Target: DUF4258 domain-containing protein, from Rhodospirillaceae (possibly one domain of it): MARRNVPTPIFPAHTKRLHALVSAHDCGFKYTFHALEEMTKADILRNDVEYVLRRATVQKVEQNQFEETWNCVGSDMDERRLEIVVVAYEREIKIKIITAWVRRP
Starting binder, a nanobody numbered sequentially along its chain: QVQLVESGGGLVQAGGSLRLSCAASGSIFNFDLIGWYRQAPGKQRELVAAINSDGSLNYADSVKGRFTLSRDNAKNTVYLQMNSLKPEDTAVYYCNVHSNGIYWGQGTQVTVSS

The predicted pose of the binder on its target:
Amino acid sequence: MARRNVPTPIFPAHTKRLHALVSAHDCGFKYTFHALEEMTKADILRNDVEYVLRRATVQKVEQNQFEETWNCVGSDMDERRLEIVVVAYEREIKIKIITAWVRRP
Amino acid sequence: QVQLVESGGGLVQAGGSLRLSCAASGSIFNFDLIGWYRQAPGKQRELVAAINSDGSLNYADSVKGRFTLSRDNAKNTVYLQMNSLKPEDTAVYYCNVHSNGIYWGQGTQVTVSS
């Protein structure tokens, strides 16, 4: 069975900006209603989200009519692979969590 | 470990009010998230109202303008004030907190009659 390589970030510039943002001392995290529901169902804590985002890679960037969203992928402390969709407000030093889930293998 | 005790449920006429309480064993400022869920018979549990740790409040569209979250830090208690109650608000209401885990209370029954 062929060994799978760890994928490189598709969006390295966004990944660098993500890490800079979430590492800021005063970074504020805001959770949408949908994110709260999904996190509760999947047993995902705020600490899991923050841990993952500091180490994640941005693997998808989408622009809609209102906002640019980043799909951030990484492992939590229990080695679960999480995908977290965010909107970054770099001027305000804030990040909005749109949704989060445990990725399927 | 966090323990949560809900109270304040009961039977009330449509248009009436109830105030639910959730008393916590730890300081409520230490919780990442405090919320109220409800579950009607045969339905999935749904989030009704939540307080984030930054103090921001979120409500389900079905309860906006009728339900109000508040907290009393001195009593380690969170309240859900429910006004203008409708029969569709009938459910078991659960307090939920996120901290070093996700914790639930035992639930309190709210029944709204016509």
């Amino acid at each position: 069975m062929a060994r799978r390589n760890v994928p490189t970030p598709i969006f390295p510039a966004h990944t660098k900006r993500l890490h800079a943002l979430v590492s800021a001392h005063d970074c504020g995290f805001k959770y949408t209603f949908h994110a709260l529901e999904e996190m509760t169902k999947a047993d995902i804590l705020r600490n899991d989200v923050e841990y993952v985002l500091r180490r994640a890679t941005v693997q998808k960037v989408e622009q809609n009519q209102f906002e640019e969203t980043w799909n951030c992928v990484g492992s939590d402390m229990d080695e679960r692979r999480l995908e977290i969709v965010v909107v970054a407000y770099e001027r305000e030093i804030k990040i909005k969590i749109i949704t989060a889930w445990v990725r399927r293998p | 470990q966090v323990q949560l005790v809900e109270s304040g449920g009961g039977l009330v006429q449509a248009g009436g009010s109830l105030r639910l309480s959730c008393a916590a064993s730890g300081s409520i400022f230490n919780f990442d998230l405090i919320g109220w869920y409800r579950q009607a018979p045969g339905k999935q549990r749904e989030l009704v109202a939540a307080i984030n740790s930054d103090g921001s409040l979120n409500y389900a569209d079905s309860v906006k303008g009728r339900f109000t979250l508040s907290r009393d830090n001195a009593k380690n208690t969170v309240y859900l004030q429910m006004n203008s109650l409708k029969p569709e608000d009938t459910a078991v209401y659960y307090c939920n907190v996120h901290s070093n885990g996700i914790y639930w209370g035992q639930g309190t029954q709210v029944t709204v009659s016509s």

Every structure and every outcome described here is computed; no binding has been measured.

## S56D in CDR2

What happens when S56, a small neutral residue in CDR2, becomes an acidic aspartate? The candidate is favored by the calculation, by a plain margin, and it becomes the running best. S56 makes no steady contact with the target, whereas D56 packs on the target's F33. The binder also shifts its pose: A50 and N52 now reach F33 too, while Y37 loses its hydrogen bond and packing with T40, and L47 leaves F33. Aspartate is larger than serine, which may help it reach F33, but with so much moving at once the gain can't be pinned on that contact alone.

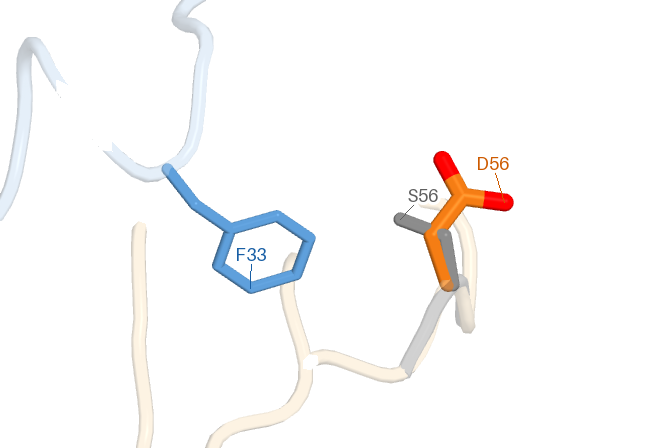
Close-up of S56D with the old side chain in gray, the new one in orange and target residue F33 in blue; the old binder is laid onto the new pose. In every panel, a dashed line is a polar contact in that particular model; some don't hold up in repeat predictions, and the text doesn't count them.

## H98N in CDR3

Can asparagine stand in for H98, in the CDR3 loop? Both side chains are polar, but asparagine is smaller and has no ring. This candidate scores below the running best, which stays as it was. H98 packs on the target's M39, hydrogen-bonds to T40 and makes another hydrogen bond to the backbone of I44. N98 keeps only faint contact with T40 and R46. Y37 regains its packing on T40, which doesn't make up the difference. The likely reason is size: the shorter side chain gives up most of what histidine holds.

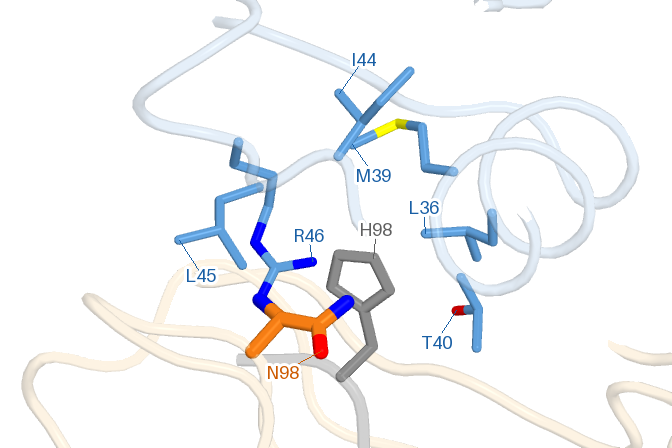
Close-up of H98N with target residues L36, M39, T40, I44, L45 and R46.

## I102V in CDR3

How much does one carbon matter at I102, near the end of CDR3? Valine is just as greasy as isoleucine in character, only slightly smaller. By the score, the edit is inferior by a wide margin, and I102 is kept. In the running best, I102 packs on the target's T40, D43 and L45. With V102 the model settles on no trustworthy placement of the binder, so there are no new contacts to compare. One may infer that the lost bulk weakens a hydrophobic anchor, though the size of the drop remains hard to account for.

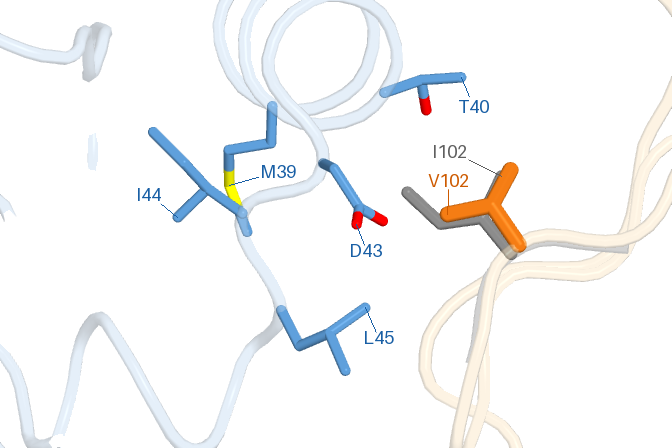
Close-up of I102V with target residues M39, T40, D43, I44 and L45.

## N52S in CDR2

Does N52, in CDR2, need its amide side chain, or will a small hydroxyl do? The modelled interface deteriorates with serine, plainly though not drastically, so N52 stays. N52 packs on the target's F33; S52 has no steady contact with the target at all. Two neighbors partly compensate, as Y37 packs on T40 again and L47 returns to F33, yet the candidate still falls short. Serine is probably too small to cover F33 from this position.

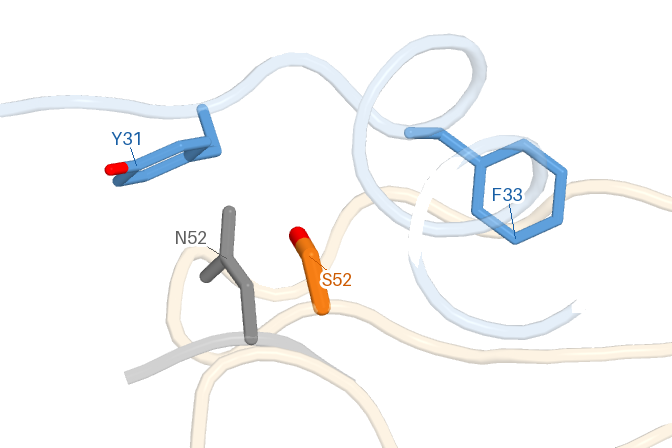
Close-up of N52S with target residues Y31 and F33.

## I102H in CDR3

If I102 is a greasy contact, what does a polar ring do in its place? I102H is a much poorer predicted binder, and the running best doesn't change. The isoleucine's packing on T40, D43 and L45 has no readable replacement, because the model again fails to place the binder with any confidence. Histidine is larger than valine but polar, so bulk alone doesn't appear to satisfy this position; a hydrophobic side chain of isoleucine's size seems to suit it better.

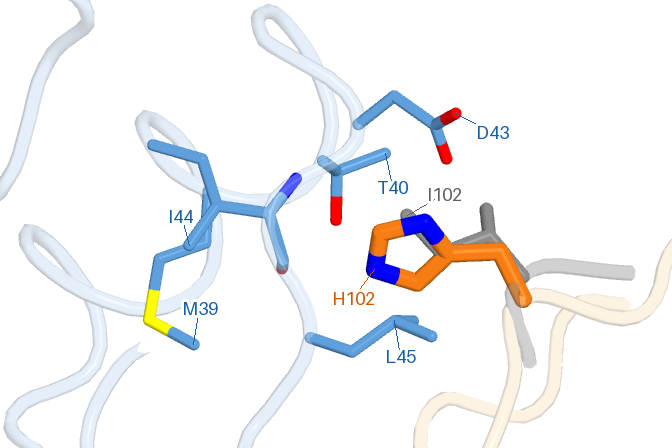
Close-up of I102H with target residues M39, T40, D43, I44 and L45.

## N58K in CDR2

What does a positive charge add at N58, at the far end of CDR2? The calculation favors this edit by a plain margin, and K58 joins D56 in the running best. N58 already packs on the target's F33. K58 keeps that packing and adds a salt bridge with E37. The inference here is simple: lysine's positive charge is a natural partner for the target's negative glutamate, and it comes at no cost to the existing contact.

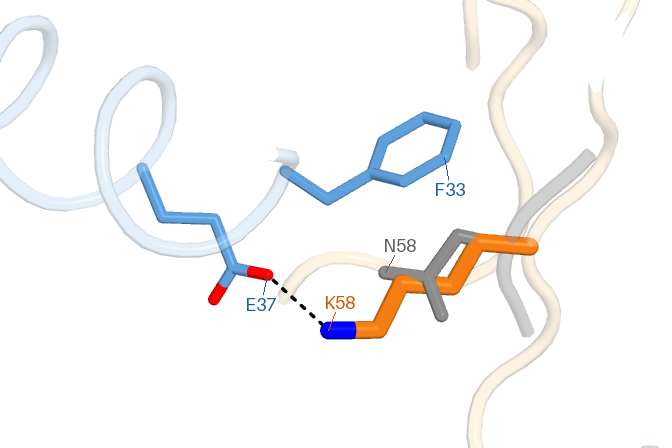
Close-up of N58K with target residues F33 and E37.

## I102V with K58 in place

Does valine fare any better at position 102 now that the binder carries K58? It still scores below the running best, this time by a plain margin rather than a large one, and I102 remains. Now the binder can be placed, and the change is visible: V102 packs on the target's T40 and D43 but no longer on L45. Elsewhere, A50 loses its contact with F33. The smaller side chain probably can't cover all three residues that isoleucine covers.

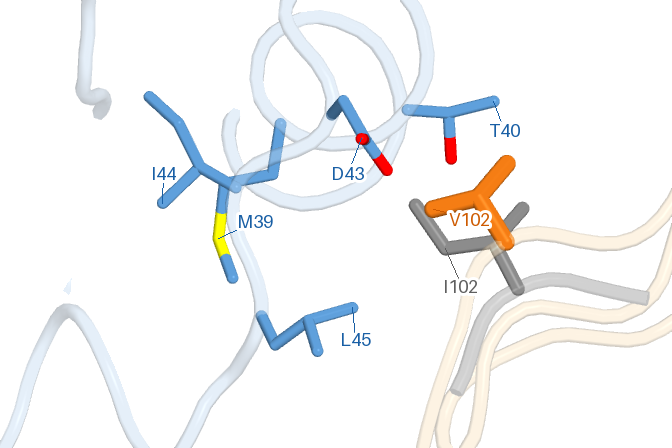
Close-up of I102V, made with K58 present, with target residues M39, T40, D43, I44 and L45.

## H98N with K58 in place

And does asparagine become acceptable at position 98 in this same background? No: the candidate is strongly disfavored by the calculation, and H98 is kept. The histidine packs on M39 and hydrogen-bonds to T40. N98 retains the hydrogen bond but gives up M39, and I102 loses its packing on D43. Keeping the polar contact is evidently not enough here. Asparagine's smaller, ringless side chain likely leaves M39 uncovered, though that alone may not explain so large a drop.

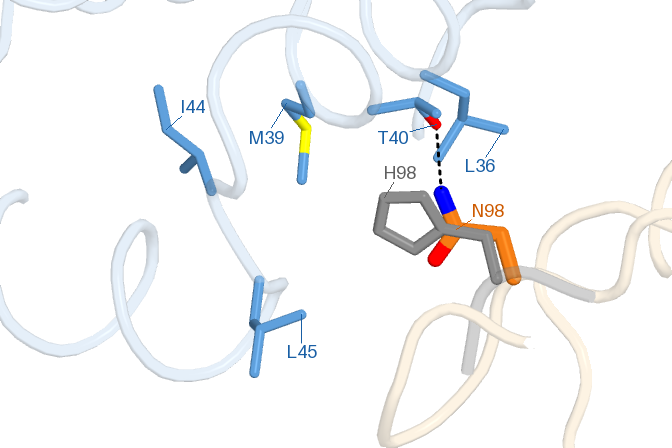
Close-up of H98N, made with K58 present, with target residues L36, M39, T40, I44 and L45.

## L33I in CDR1

Can L33, in CDR1, be swapped for isoleucine, its isomer? The two have the same atoms and much the same hydrophobicity, differing only in where the side chain branches. Even so, this candidate is far inferior by the score, and L33 stays. The binder's L33 packs on the target's F33 and L36, but with I33 no reliable pose emerges. The contacts therefore don't explain the result, and neither size nor polarity offers an obvious reason.

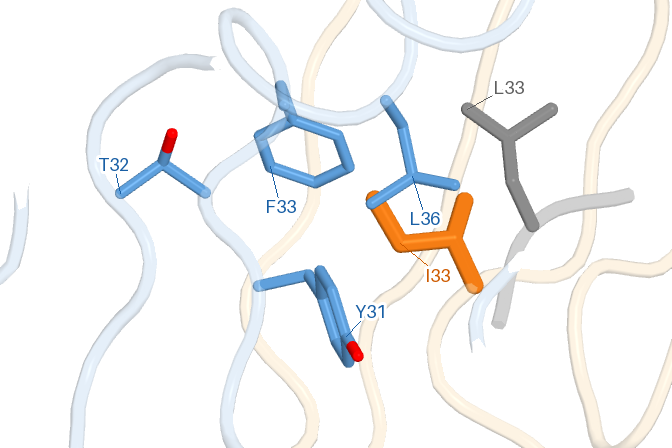
Close-up of L33I with target residues Y31, T32, F33 and L36.

## D56Y in CDR2

Since D56 sits against an aromatic residue, would an aromatic side chain serve better? The tyrosine candidate is a poorer predicted binder by a plain margin, and D56 is retained. Both side chains pack on the target's F33, so the listed contact is unchanged and can't account for the loss. What does change is the charge: tyrosine is neutral where aspartate is negative. That may matter, but the contacts here don't prove it.

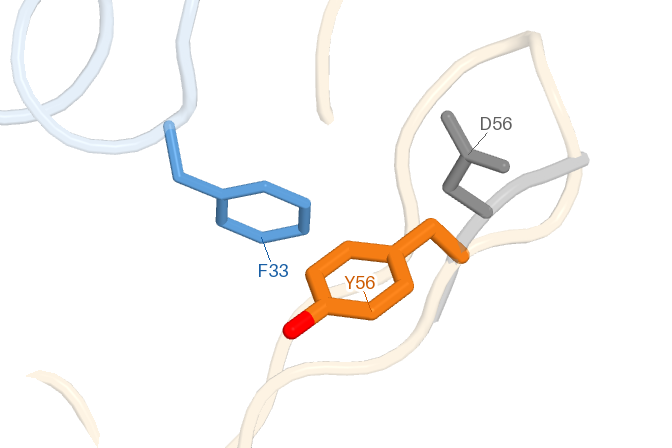
Close-up of D56Y with target residue F33.

## D32L in CDR1

What if D32, in CDR1, gives up its charge for a greasy leucine? The modelled interface improves by a large margin, and L32 joins D56 and K58 in the running best. This happens even though a salt bridge disappears: D32 pairs with the target's R46 and packs on L36. L32 packs on Y31, L36 and R46 instead. A hydrophobic side chain presumably suits the surface offered by Y31 and L36 better than an acid does, and here that seems to outweigh the lost charge pairing.

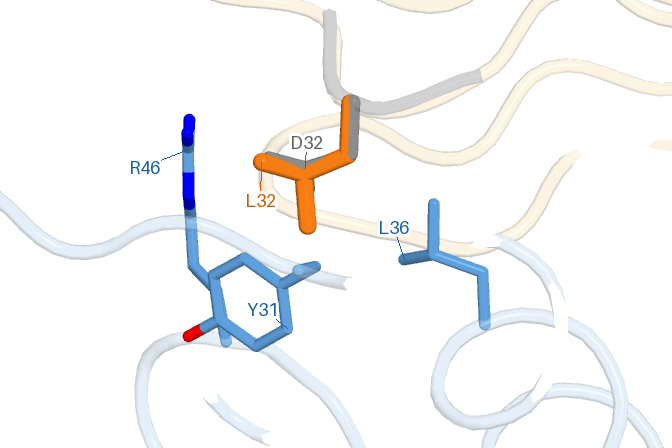
Close-up of D32L with target residues Y31, L36 and R46.

## L33V with L32 in place

With L32 beside it, can position 33 take the smaller valine? The score barely moves, so the edit is not adopted and L33 stays. Both L33 and V33 pack on the target's L36. Around them, N30 gains a hydrogen bond to R46, while H98 packs on L45 and hydrogen-bonds to the backbone of R46. These extra contacts bring no predicted advantage. Valine preserves the hydrophobic character, which may be why little is lost.

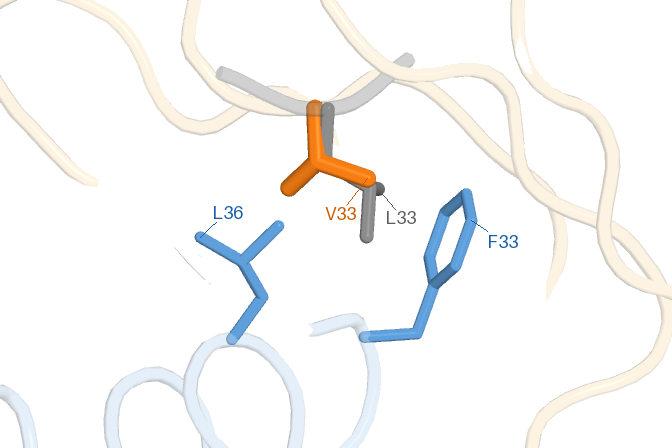
Close-up of L33V with target residues F33 and L36.

## H98N with L32 in place

Does L32 alter the verdict on asparagine at position 98? This time the candidate is level with the running best, and with no gain to carry forward, H98 is kept. H98 packs on M39 and hydrogen-bonds to T40, whereas N98 only grazes L36 and T40. On contacts alone a drop would be expected, so they don't explain the result. Possibly the interface with L32 depends less on this side chain.

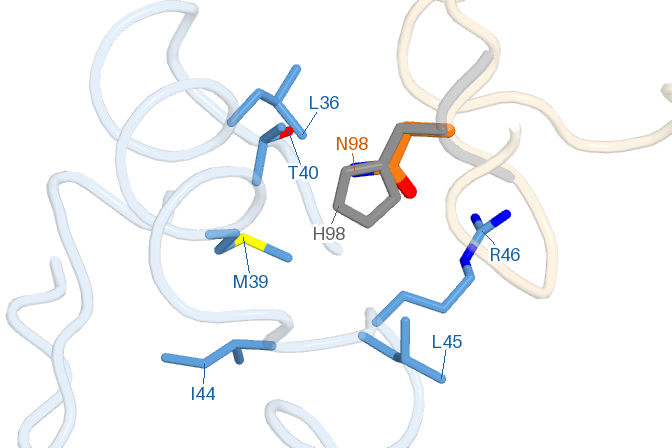
Close-up of H98N, made with L32 present, with target residues L36, M39, T40, I44, L45 and R46.

## N30G in CDR1

Is the side chain of N30, in CDR1, doing any work? Replacing it with glycine, which has none, leaves the score essentially where it was, and N30 stays. The contact is the same before and after: a hydrogen bond from the binder's backbone to the target's R46. Because glycine still has that backbone, the side chain is probably dispensable here.

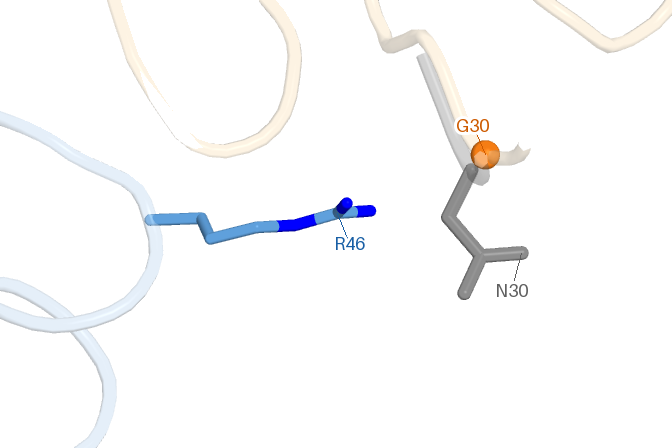
Close-up of N30G with target residue R46.

## N100D in CDR3

Would a negative charge at N100, in CDR3, profit from the arginine nearby? The calculation sees no real difference, and N100 is retained. Asparagine and aspartate alike make only slight contact with the target's L45 and R46, and no salt bridge forms. The two side chains are nearly the same size, and the added charge seems to find too little contact to matter.

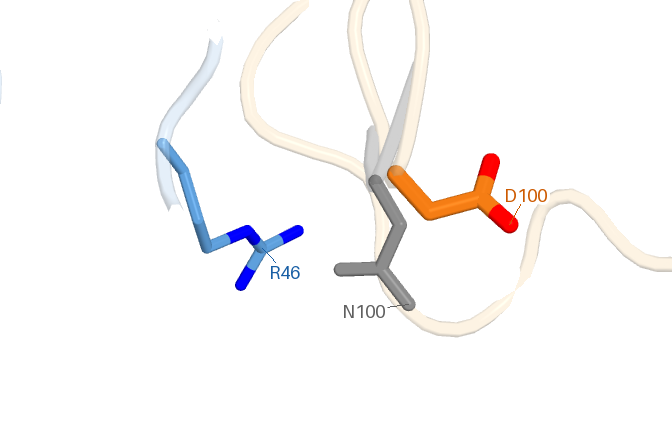
Close-up of N100D with target residue R46.

## D56E in CDR2

If an acid works at position 56, does a longer one work better? Glutamate scores about the same as aspartate, so D56 stays. E56 keeps the packing on F33 and adds a salt bridge with the target's K30, while H98 gains packing on L36. None of this lifts the score. Both residues carry a negative charge, which may be what counts more than the extra reach.

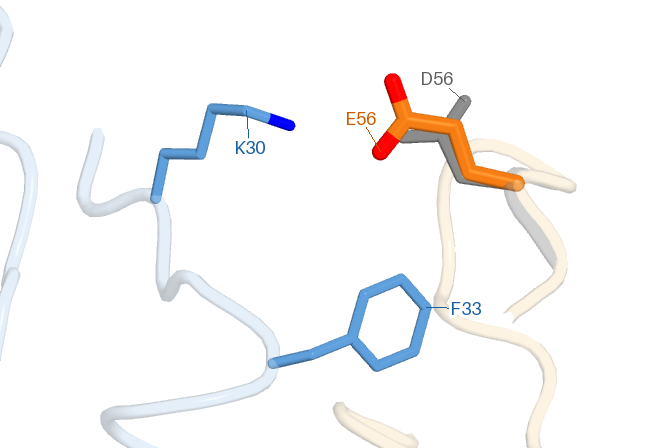
Close-up of D56E with target residues K30 and F33.

## The final design

The overall best is the starting nanobody with D32L/S56D/N58K, predicted to be far better than the start, with a confidently modelled interface.

Final binder: QVQLVESGGGLVQAGGSLRLSCAASGSIFNFLLIGWYRQAPGKQRELVAAINSDGDLKYADSVKGRFTLSRDNAKNTVYLQMNSLKPEDTAVYYCNVHSNGIYWGQGTQVTVSS

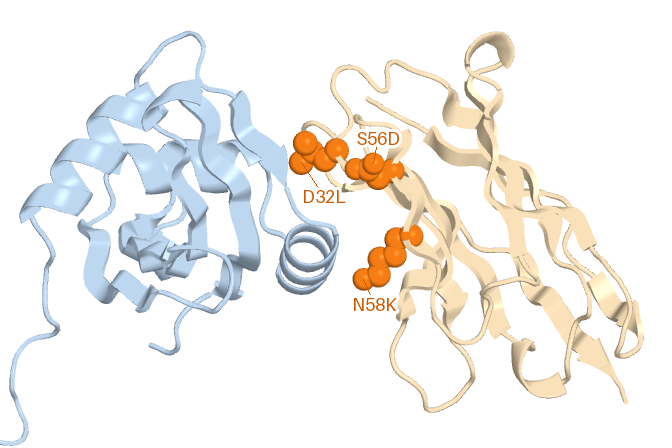
The whole final complex, with the target in pale blue, the binder in pale orange and the side chains that differ from the start as orange spheres.

## What this target wants from a binder

The predictions favor a binder that combines greasy contacts with a few well-placed charges. In CDR1, position 32 favors leucine over aspartate, against Y31, L36 and R46. Position 33 calls for a hydrophobic side chain, but not just any: valine matches leucine once L32 is present, while isoleucine, tried before L32, does far worse for no clear reason.

CDR2 gathers around F33. Position 52 favors asparagine over the smaller serine. Position 56 favors an acid, with aspartate and glutamate equivalent and tyrosine poorer; the first gain there came with a shift in pose, so its cause is uncertain. Position 58 favors lysine, which can pair with E37.

In CDR3, I102 is the side chain to protect. Valine falls short in both backgrounds tried, and histidine does badly. H98 is the safer choice at its position, although asparagine costs nothing once L32 is there. Positions 30 and 100 tolerate the edits tried.

What to avoid, then, is trimming the side chains that cover F33 and the T40 to L45 stretch, putting a polar group at position 102, or keeping an acid at position 32 just for its salt bridge. Nor is an added contact a promise of improvement: several candidates gain one and score no better.